# Designing a nanobody against archaeal ribosomal protein eS24

The target was the small ribosomal subunit protein eS24 from a Candidatus Bathyarchaeota archaeon. The site was a patch of β-strands and an adjoining loop, and the binder was a 118-residue nanobody.

Target sequence: MRWLALKINVISNKRNELLKRNEVIFSISHNGSPTPSRIEVRREIARILKVDAERVYIRKIESVTGAAASIGEAHIYDSQDQAEIIEPEHIIRRNTQQNKGG

Starting nanobody: QVQLQESGGGLVQAGGSLRLSCAGSGRTLSGFHIAWFRQAPGKEREFVSSIFPRYNFPVYRDSVKGRFTIARDNAANAVYLQMNSLKPEDTAVYYCAAQLPSEKPMYWGQGTQVTVSS

Computed backbone of the complex, before any changes:
């Protein structure tokens, strides 16, 4: 099965005006595929919500062993500059590193 | 350590309902991913439903969506699986499992038999 087996659904999308961000909860349906990478999820969330990827920061993705689904949390800032002020550095690094898994 | 005890299984006619309970002891279940799995004779164990500790977010396999509902009751230290519109293909031993986020191992209950007759 190719990329089409992956499905991300936005569960909630709350606005935080003080931090100039949207706080998103989403689910991932794996349908037998491996859990997608953080970079793939970031790109897909950005595509679904029609925002630039550099505004999206994936906080956490959790799954249960043997389950066909995961749940995650993302922050979508109004700008990359706003994210650099507010988002913890380690979260920024995990969302912006390419080909640097380990 | 956490110990899990399933209950609520039994024999029911197709179209009927059952509520399974997963009671925890030794530790509160509030911080655990709680999942239900099932295994029919001669088949592999398969995922049914789970409820995540954050946001109490439920997940269901496609074949049970709309028929089964999972819910957490922290006051009772339990998780329930309400099963409606049961079909013969739902016949299986149902297992409750608990896993702390990003942690192994999984803790398993002993299972409860659900039999749906046509």
């Amino acid at each position: 099965m190719r990329w089409l087996a992956l499905k991300i659904n936005v569960i909630s999308n709350k606005r935080n005006e003080l931090l100039k961000r949207n706080e998103v909860i989403f689910s991932i349906s794996h349908n037998g595929s491996p859990t997608p990478s953080r970079i793939e999820v970031r790109r897909e969330i950005a595509r679904i919500l029609k925002v630039d990827a550099e505004r999206v920061y994936i906080r956490k993705i959790e799954s249960v062993t043997g389950a066909a689904a995961s749940i995650g949390e993302a922050h979508i800032y109004d700008s990359q500059d706003q994210a650099e002020i507010i988002e913890p550095e380690h979260i920024i690094r995990r969302n912006t590193q390419q080909n640097k898994g380990g | 350590q956490v110990q899990l005890q399933e209950s609520g299984g039994g024999l029911v006619q197709a179209g009927g309902s059952l509520r399974l309970s997963c009671a925890g002891s030794g530790r509160t279940l509030s911080g655990f991913h709680i999942a239900w799995f099932r295994q029919a004779p001669g088949k592999e164990r398969e995922f049914v439903s789970s409820i995540f500790p954050r946001y109490n977010f439920p997940v269901y396999r496609d074949s049970v969506k709309g028929r089964f509902t999972i819910a957490r009751d922290n006051a009772a230290n339990a998780v329930y699986l309400q099963m409606n519109s049961l079909k013969p293909e739902d016949t299986a031993v149902y297992y409750c499992a608990a896993q702390l986020p990003s942690e192994k191992p999984m803790y398993w209950g002993q299972g409860t038999q659900v039999t749906v007759s046509s």

Numbering runs sequentially along each chain, not by an antibody scheme. All structures and outcomes came from comparing computed models, and none was measured.

Initially, the binder's CDR2 lay across the strands around target Ile71, while CDR1, CDR3 and framework Phe37 and Phe47 met the target from Glu62 to Ala67. Each variant was built on the baseline, meaning the best design so far.

## Variant 1

Against the target, the Phe52→Trp + Gln99→Asn variant was predicted to perform worse than the baseline. Binder Phe52 had rested against target Glu62, Ser63, Ser70 and Ile71, while Gln99 had hydrogen-bonded to target Thr65, including its backbone. The variant could not be placed reliably. Tryptophan may have been too bulky, or asparagine too short to reach.

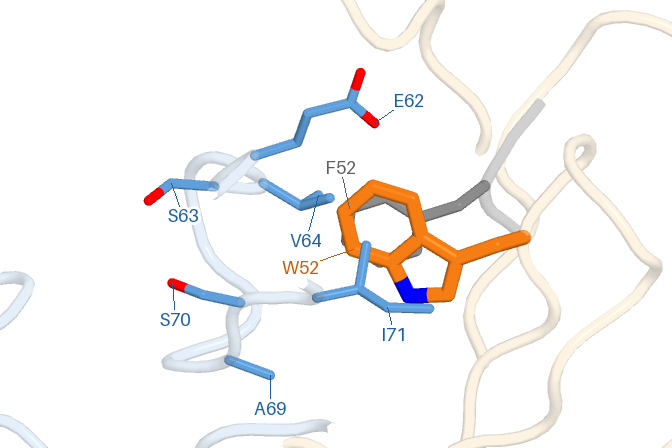
Phe52→Trp near target Glu62, Ser63, Ser70 and Ile71, with the old side chain gray, the new one orange and target residues blue. Dashes in these pictures mark polar contacts in a single prediction; some don't hold up in repeat predictions, and the text doesn't count them.

## Variant 2

The way I see it, Arg54→Gln + Phe57→Leu was a predicted loss for binding. Binder Arg54 had formed a salt bridge with target Glu73, despite lying near the target's like-charged Lys60, and Phe57 had covered target Ile11, Ser27 and Ile71. No dependable arrangement emerged, but glutamine cannot form that salt bridge and leucine offers less packing surface.

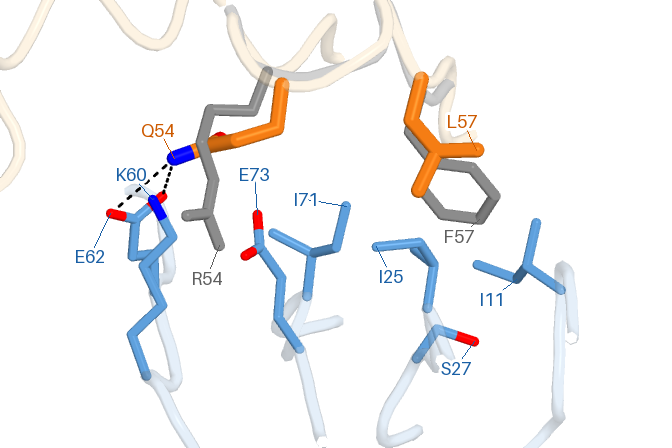
Arg54→Gln + Phe57→Leu with target Ile11, Ser27, Lys60, Ile71 and Glu73.

## Variant 3

Carrying His33→Lys + Ala35→Leu + Met106→His, the binder formed a weaker modelled interaction than the baseline. Binder His33 had hydrogen-bonded to target Glu62 and the Ser63 backbone, Ala35 had grazed target Val64, and Met106 had leaned on target Thr65. The new contacts were uncertain. Lysine could in principle pair with glutamate, but leucine may have crowded the target loop.

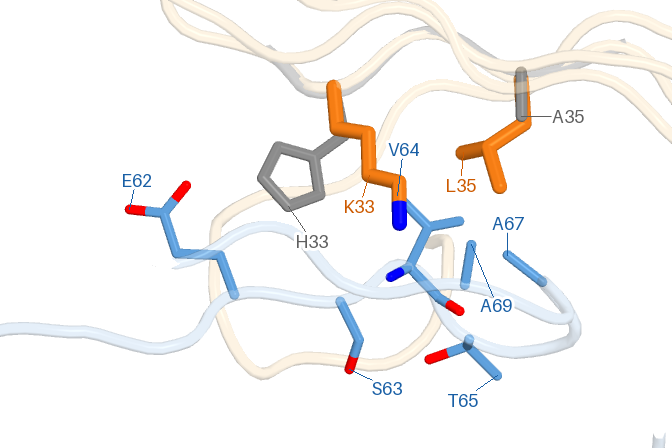
His33→Lys + Ala35→Leu overlaid on the baseline pose, beside target Glu62, Ser63 and Val64.

## Variant 4

Computationally, the binder carrying Phe52→Leu + Arg54→Asn + Pro101→Phe bound unfavorably compared with the baseline. It gave up the ring against target Ile71, the charge facing target Glu73 and the proline against target Glu62. With no trustworthy placement, I could not separate lost contacts from a possible change in CDR3 shape.

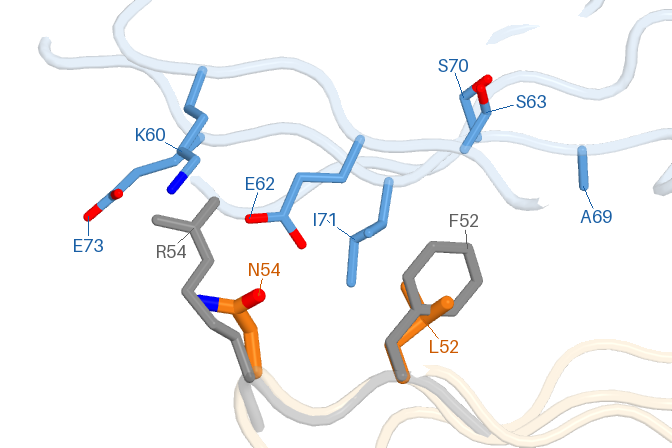
Phe52→Leu + Arg54→Asn overlaid on the baseline pose, with target Lys60, Glu62, Ile71 and Glu73.

## Variant 5

With Ala35→Val + Val59→Ile + Gln99→Tyr, engagement with the target was expected to be impaired. The original side chains had sat by target Val64, Ala69 and Thr65, respectively, and each replacement was larger. The model did not settle on a binding mode. My guess is that tyrosine could not reproduce glutamine's hydrogen bonds.

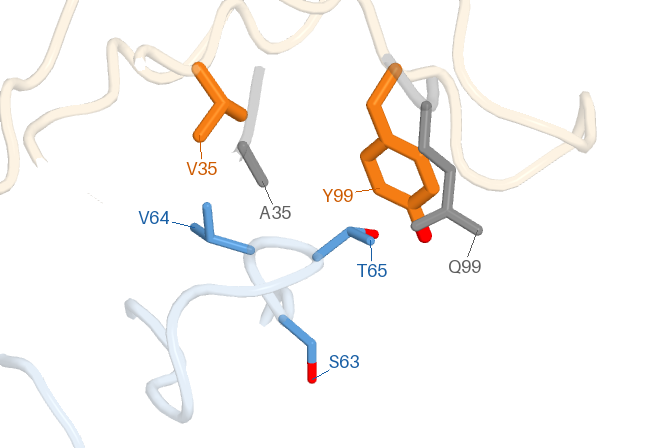
Gln99→Tyr + Ala35→Val beside target Ser63, Val64 and Thr65.

## Variant 6

The Tyr55→Val + Gln99→Asn + Pro101→Arg variant performed worse than the baseline in the prediction. Binder Tyr55 had touched target Ile25 and hydrogen-bonded to target Glu73, a bond valine's side chain cannot make. The binder's contacts with target Thr65 and Glu62 were also put at risk, and the resulting geometry was unclear.

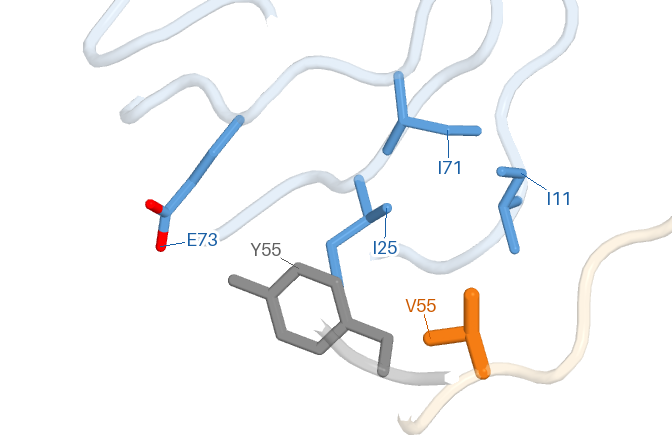
Tyr55→Val with target Ile11, Ile25, Ile71 and Glu73.

## Variant 7

I read Phe52→Tyr + Gln99→Met as a loss for predicted binding. Tyrosine added a hydroxyl to a ring already surrounded by target residues, while methionine removed the amide that had bonded to target Thr65. Either could have hurt, and no reliable complex was available to decide. The starting design remained the baseline.

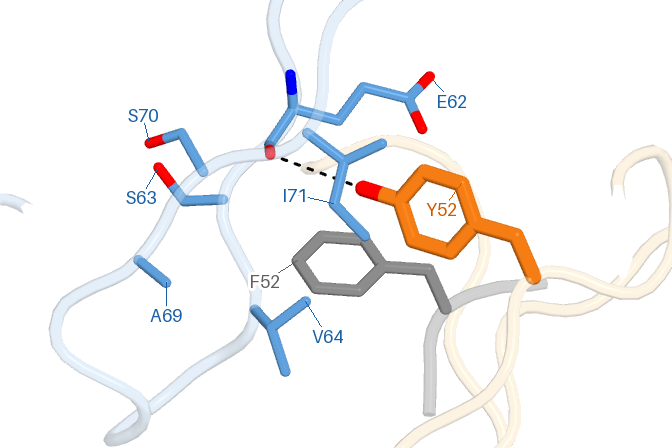
Phe52→Tyr among target Glu62, Ser63, Ser70 and Ile71.

## Variant 8

Carrying His33→Asn + Val59→Leu, the binder formed a far stronger predicted interaction than the baseline. Asn33 lost histidine's hydrogen bonds and only brushed target Glu62, Ser63 and Val64. Leu59 kept valine's contact with target Ala69 and extended to Ser70.

Elsewhere, binder Ala35 and Met106 gained packing against target Val64, while Phe52 lost target Ser70 and Phe57 lost target Ser27. Perhaps the smaller asparagine let the target loop settle closer while leucine filled space at the strand, though neither was tested alone. Both substitutions were carried forward as the new baseline.

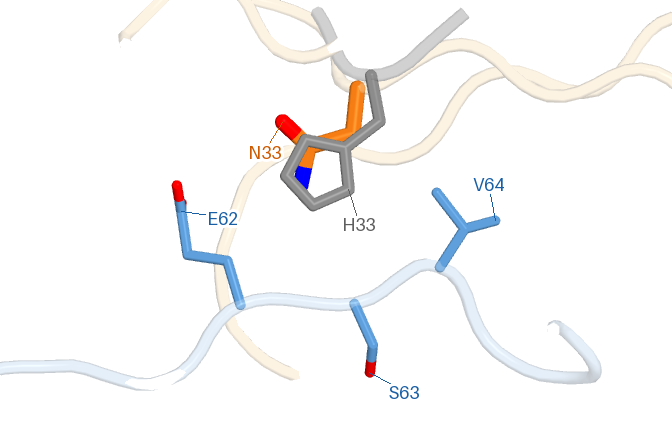
His33→Asn beside target Glu62, Ser63 and Val64.

## Variant 9

In the computation, the binder with Gln99→Gly + Met106→Leu bound much less favorably than the baseline. Binder Gln99 had supplied hydrogen bonds to target Thr65, and Met106 had lain against target Val64 and Thr65. The variant's position was unresolved, but glycine removed the bonding side chain and may also have loosened CDR3.

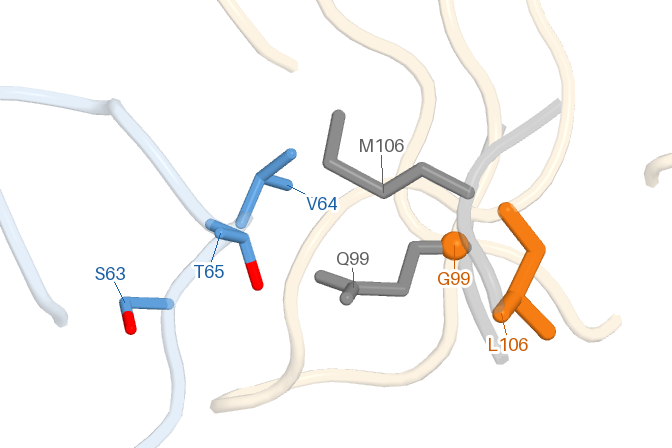
Gln99→Gly + Met106→Leu overlaid on the baseline pose, with target Ser63, Val64 and Thr65.

## Variant 10

Once the binder took on Phe52→Lys + Met106→Thr, its predicted engagement was severely impaired. A flexible, charged chain replaced the ring against target Glu62, Ser63 and Ile71, and a short polar one replaced methionine at target Val64 and Thr65. No convincing fit was found, plausibly because both sacrificed nonpolar packing.

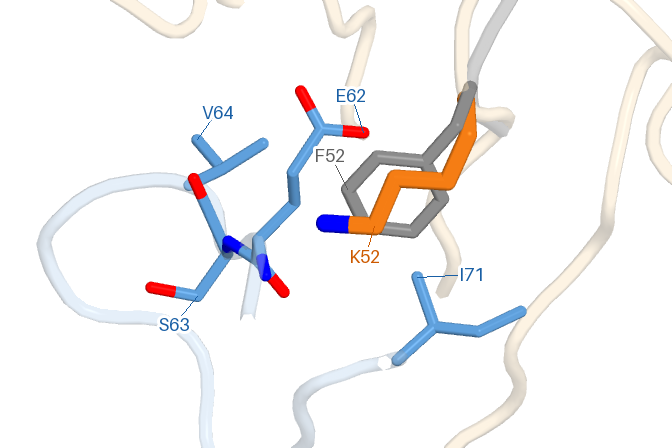
Phe52→Lys overlaid on the baseline pose, among target Glu62, Ser63, Val64 and Ile71.

## Variant 11

Against the target, Phe52→Tyr + Arg54→Tyr + Tyr55→Leu was predicted to perform far worse than the baseline. Target Glu73 stood to lose both its salt bridge with binder Arg54 and its hydrogen bond with binder Tyr55. The new contacts could not be established, and the hydroxyl added at binder position 52 may also have contributed.

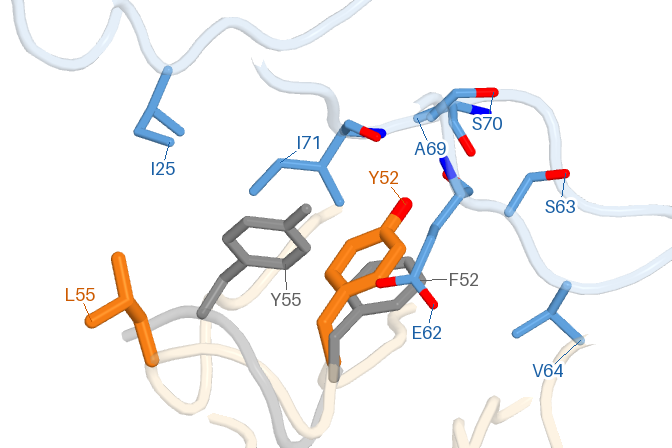
Phe52→Tyr + Tyr55→Leu overlaid on the baseline pose, with target Ile25, Glu62, Ser63 and Ile71.

## Variant 12

To my eye, Phe52→Ser + Phe57→Gly was a large loss for modelled binding. The two binder rings had covered target Ile71 and Ile11, respectively. Serine and glycine offer little to bury such hydrophobic side chains, which may explain why the variant found no clear seat on the target.

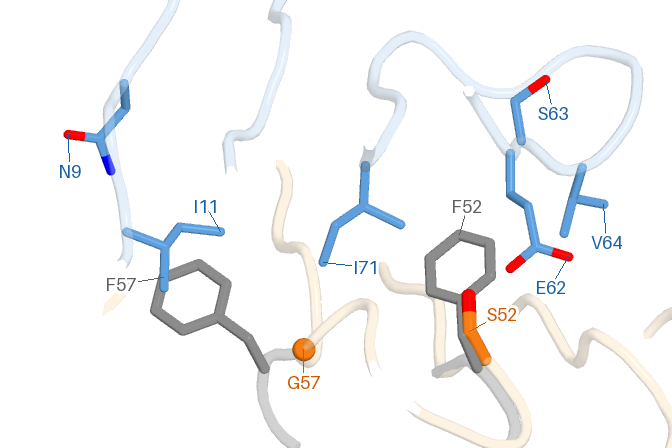
Phe52→Ser + Phe57→Gly overlaid on the baseline pose, with target Ile11, Glu62, Ser63 and Ile71.

## Variant 13

With Phe57→Tyr + Pro58→Ala + Ser102→Phe, the binder's computed interaction was stronger than the baseline's. Tyr57 kept the contact with target Ile11 and added Ile71. Binder Ser102 had made no consistent contact, whereas Phe102 lay against target Lys60 and Glu62, and neighboring Pro101 regained target Glu62. Binder position 58 had no stable contact before or after.

An aromatic ring can cover the aliphatic stems of charged residues, so broader packing was a reasonable explanation, although the credit could not be divided. All three substitutions entered the baseline.

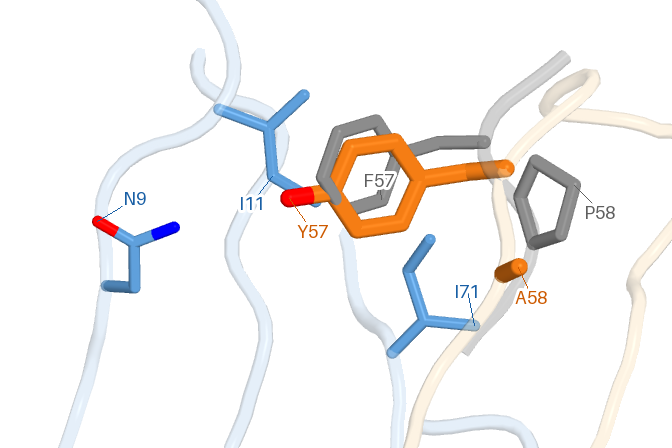
Phe57→Tyr + Pro58→Ala with target Asn9, Ile11 and Ile71.

## Variant 14

Computationally, the binder carrying Ala35→Thr + Arg54→Met bound far less favorably than the baseline. Binder Ala35 had fitted against target Val64, where a branched, polar threonine may have lacked room. In this baseline, Arg54 lay near target Lys60 without its earlier salt bridge, so its contacts did not explain why removing the charge would hurt. The variant gave no reliable geometry.

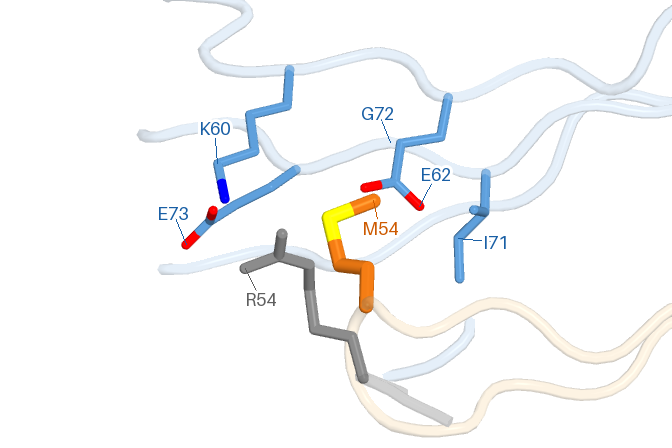
Arg54→Met near target Lys60, Glu62, Ile71 and Glu73.

## Variant 15

After Tyr57→Phe + Leu59→Val + Phe102→Tyr, engagement was expected to be greatly impaired. Phe57 still covered target Ile11 and Ile71, but Val59 lost target Ser70 and only skimmed Ala69. Tyr102 retained target Lys60 while losing Glu62. The thinner packing pointed toward binder positions 59 and 102, without isolating either.

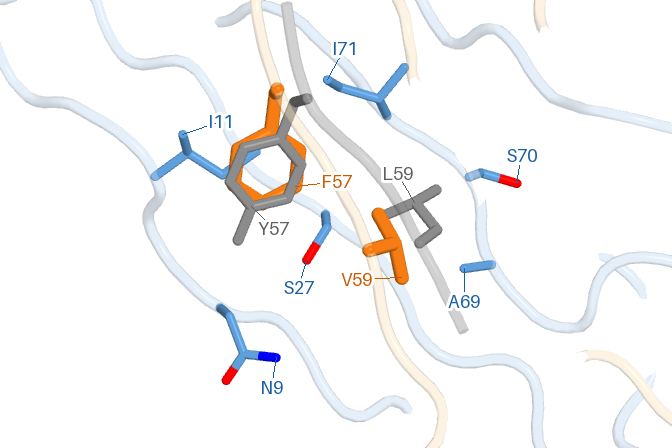
Tyr57→Phe + Leu59→Val with target Ile11, Ala69, Ser70 and Ile71.

## Variant 16

The Asn33→Leu + Leu59→Asp + Phe102→Lys variant was predicted to perform far worse than the baseline. Binder Asn33 had by now acquired a hydrogen bond to target Glu62, which leucine's side chain could not keep. Aspartate put a charge where leucine had met target Ala69 and Ser70, and lysine risked repelling target Lys60. These remained possibilities, since the complex was poorly defined.

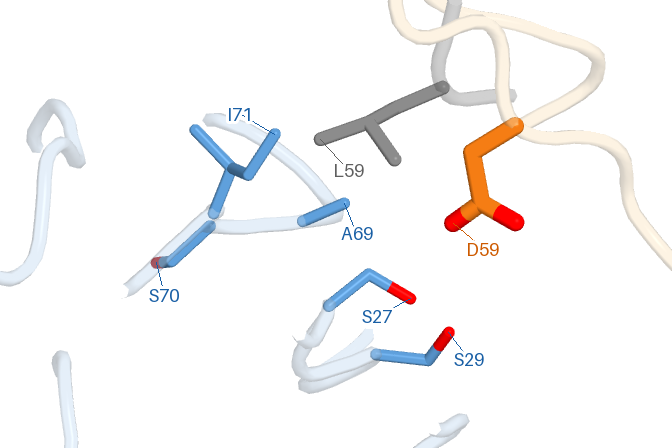
Leu59→Asp near target Ser27, Ser29, Ala69 and Ser70.

## Variant 17

As I see it, Leu59→Tyr + Pro101→Ser was a major loss for predicted binding. Tyr59 hydrogen-bonded to target Ser29 and touched Ala68 and Ala69, but no longer Ser70, while binder Tyr57 gained target Ser27. However, Ser101 made no lasting contact, and binder Phe102 also lost target Glu62. The weakened CDR3 packing may have outweighed the added contacts.

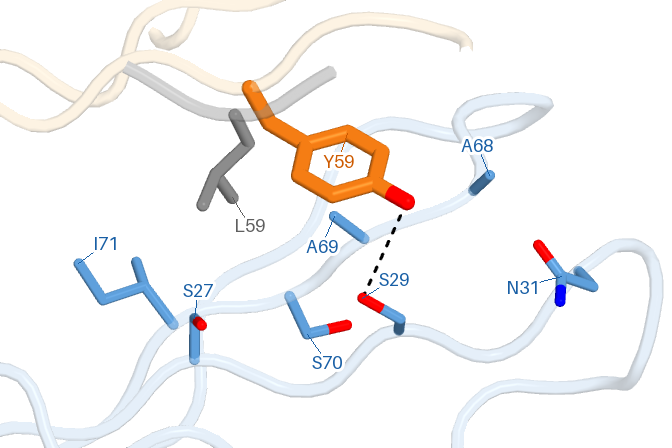
Leu59→Tyr with target Ser29, Ala68, Ala69 and Ser70.

## The resulting design and what the predictions favor

The best design was variant 13, carrying His33→Asn + Phe57→Tyr + Pro58→Ala + Val59→Leu + Ser102→Phe relative to the start. Its predicted binding was far better than the starting nanobody's, with moderate confidence in the modelled interface.

Final sequence: QVQLQESGGGLVQAGGSLRLSCAGSGRTLSGFNIAWFRQAPGKEREFVSSIFPRYNYALYRDSVKGRFTIARDNAANAVYLQMNSLKPEDTAVYYCAAQLPFEKPMYWGQGTQVTVSS

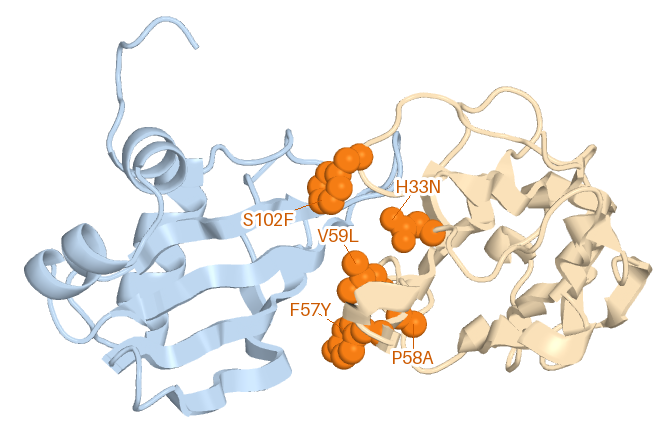
The final complex, with the target pale blue, the binder pale orange and side chains that differ from the start as orange spheres.

Across the strands, the predictions favor aromatic cover: binder Phe52, Tyr55 and Tyr57 around target Ile71, with Tyr55 also bonding to target Glu73 and Tyr57 reaching target Ile11. They favor a leucine at binder position 59 against target Ala69 and Ser70, and binder Pro101 and Phe102 over the target's Lys60 and Glu62 patch.

Along the target loop, they favor compact side chains at binder positions 33 and 35, with Asn33 bonding to target Glu62 and Ala35 against target Val64. Binder Gln99 and Met106 held target Thr65, while framework Phe37 and Phe47, never varied, flanked target Ala67.

Because substitutions always came in groups, the cautions are tentative. The predictions argue against stripping the CDR2 aromatics, replacing binder Phe52, Arg54, Gln99 or Pro101, enlarging Ala35, or introducing charge at binder positions 59 and 102.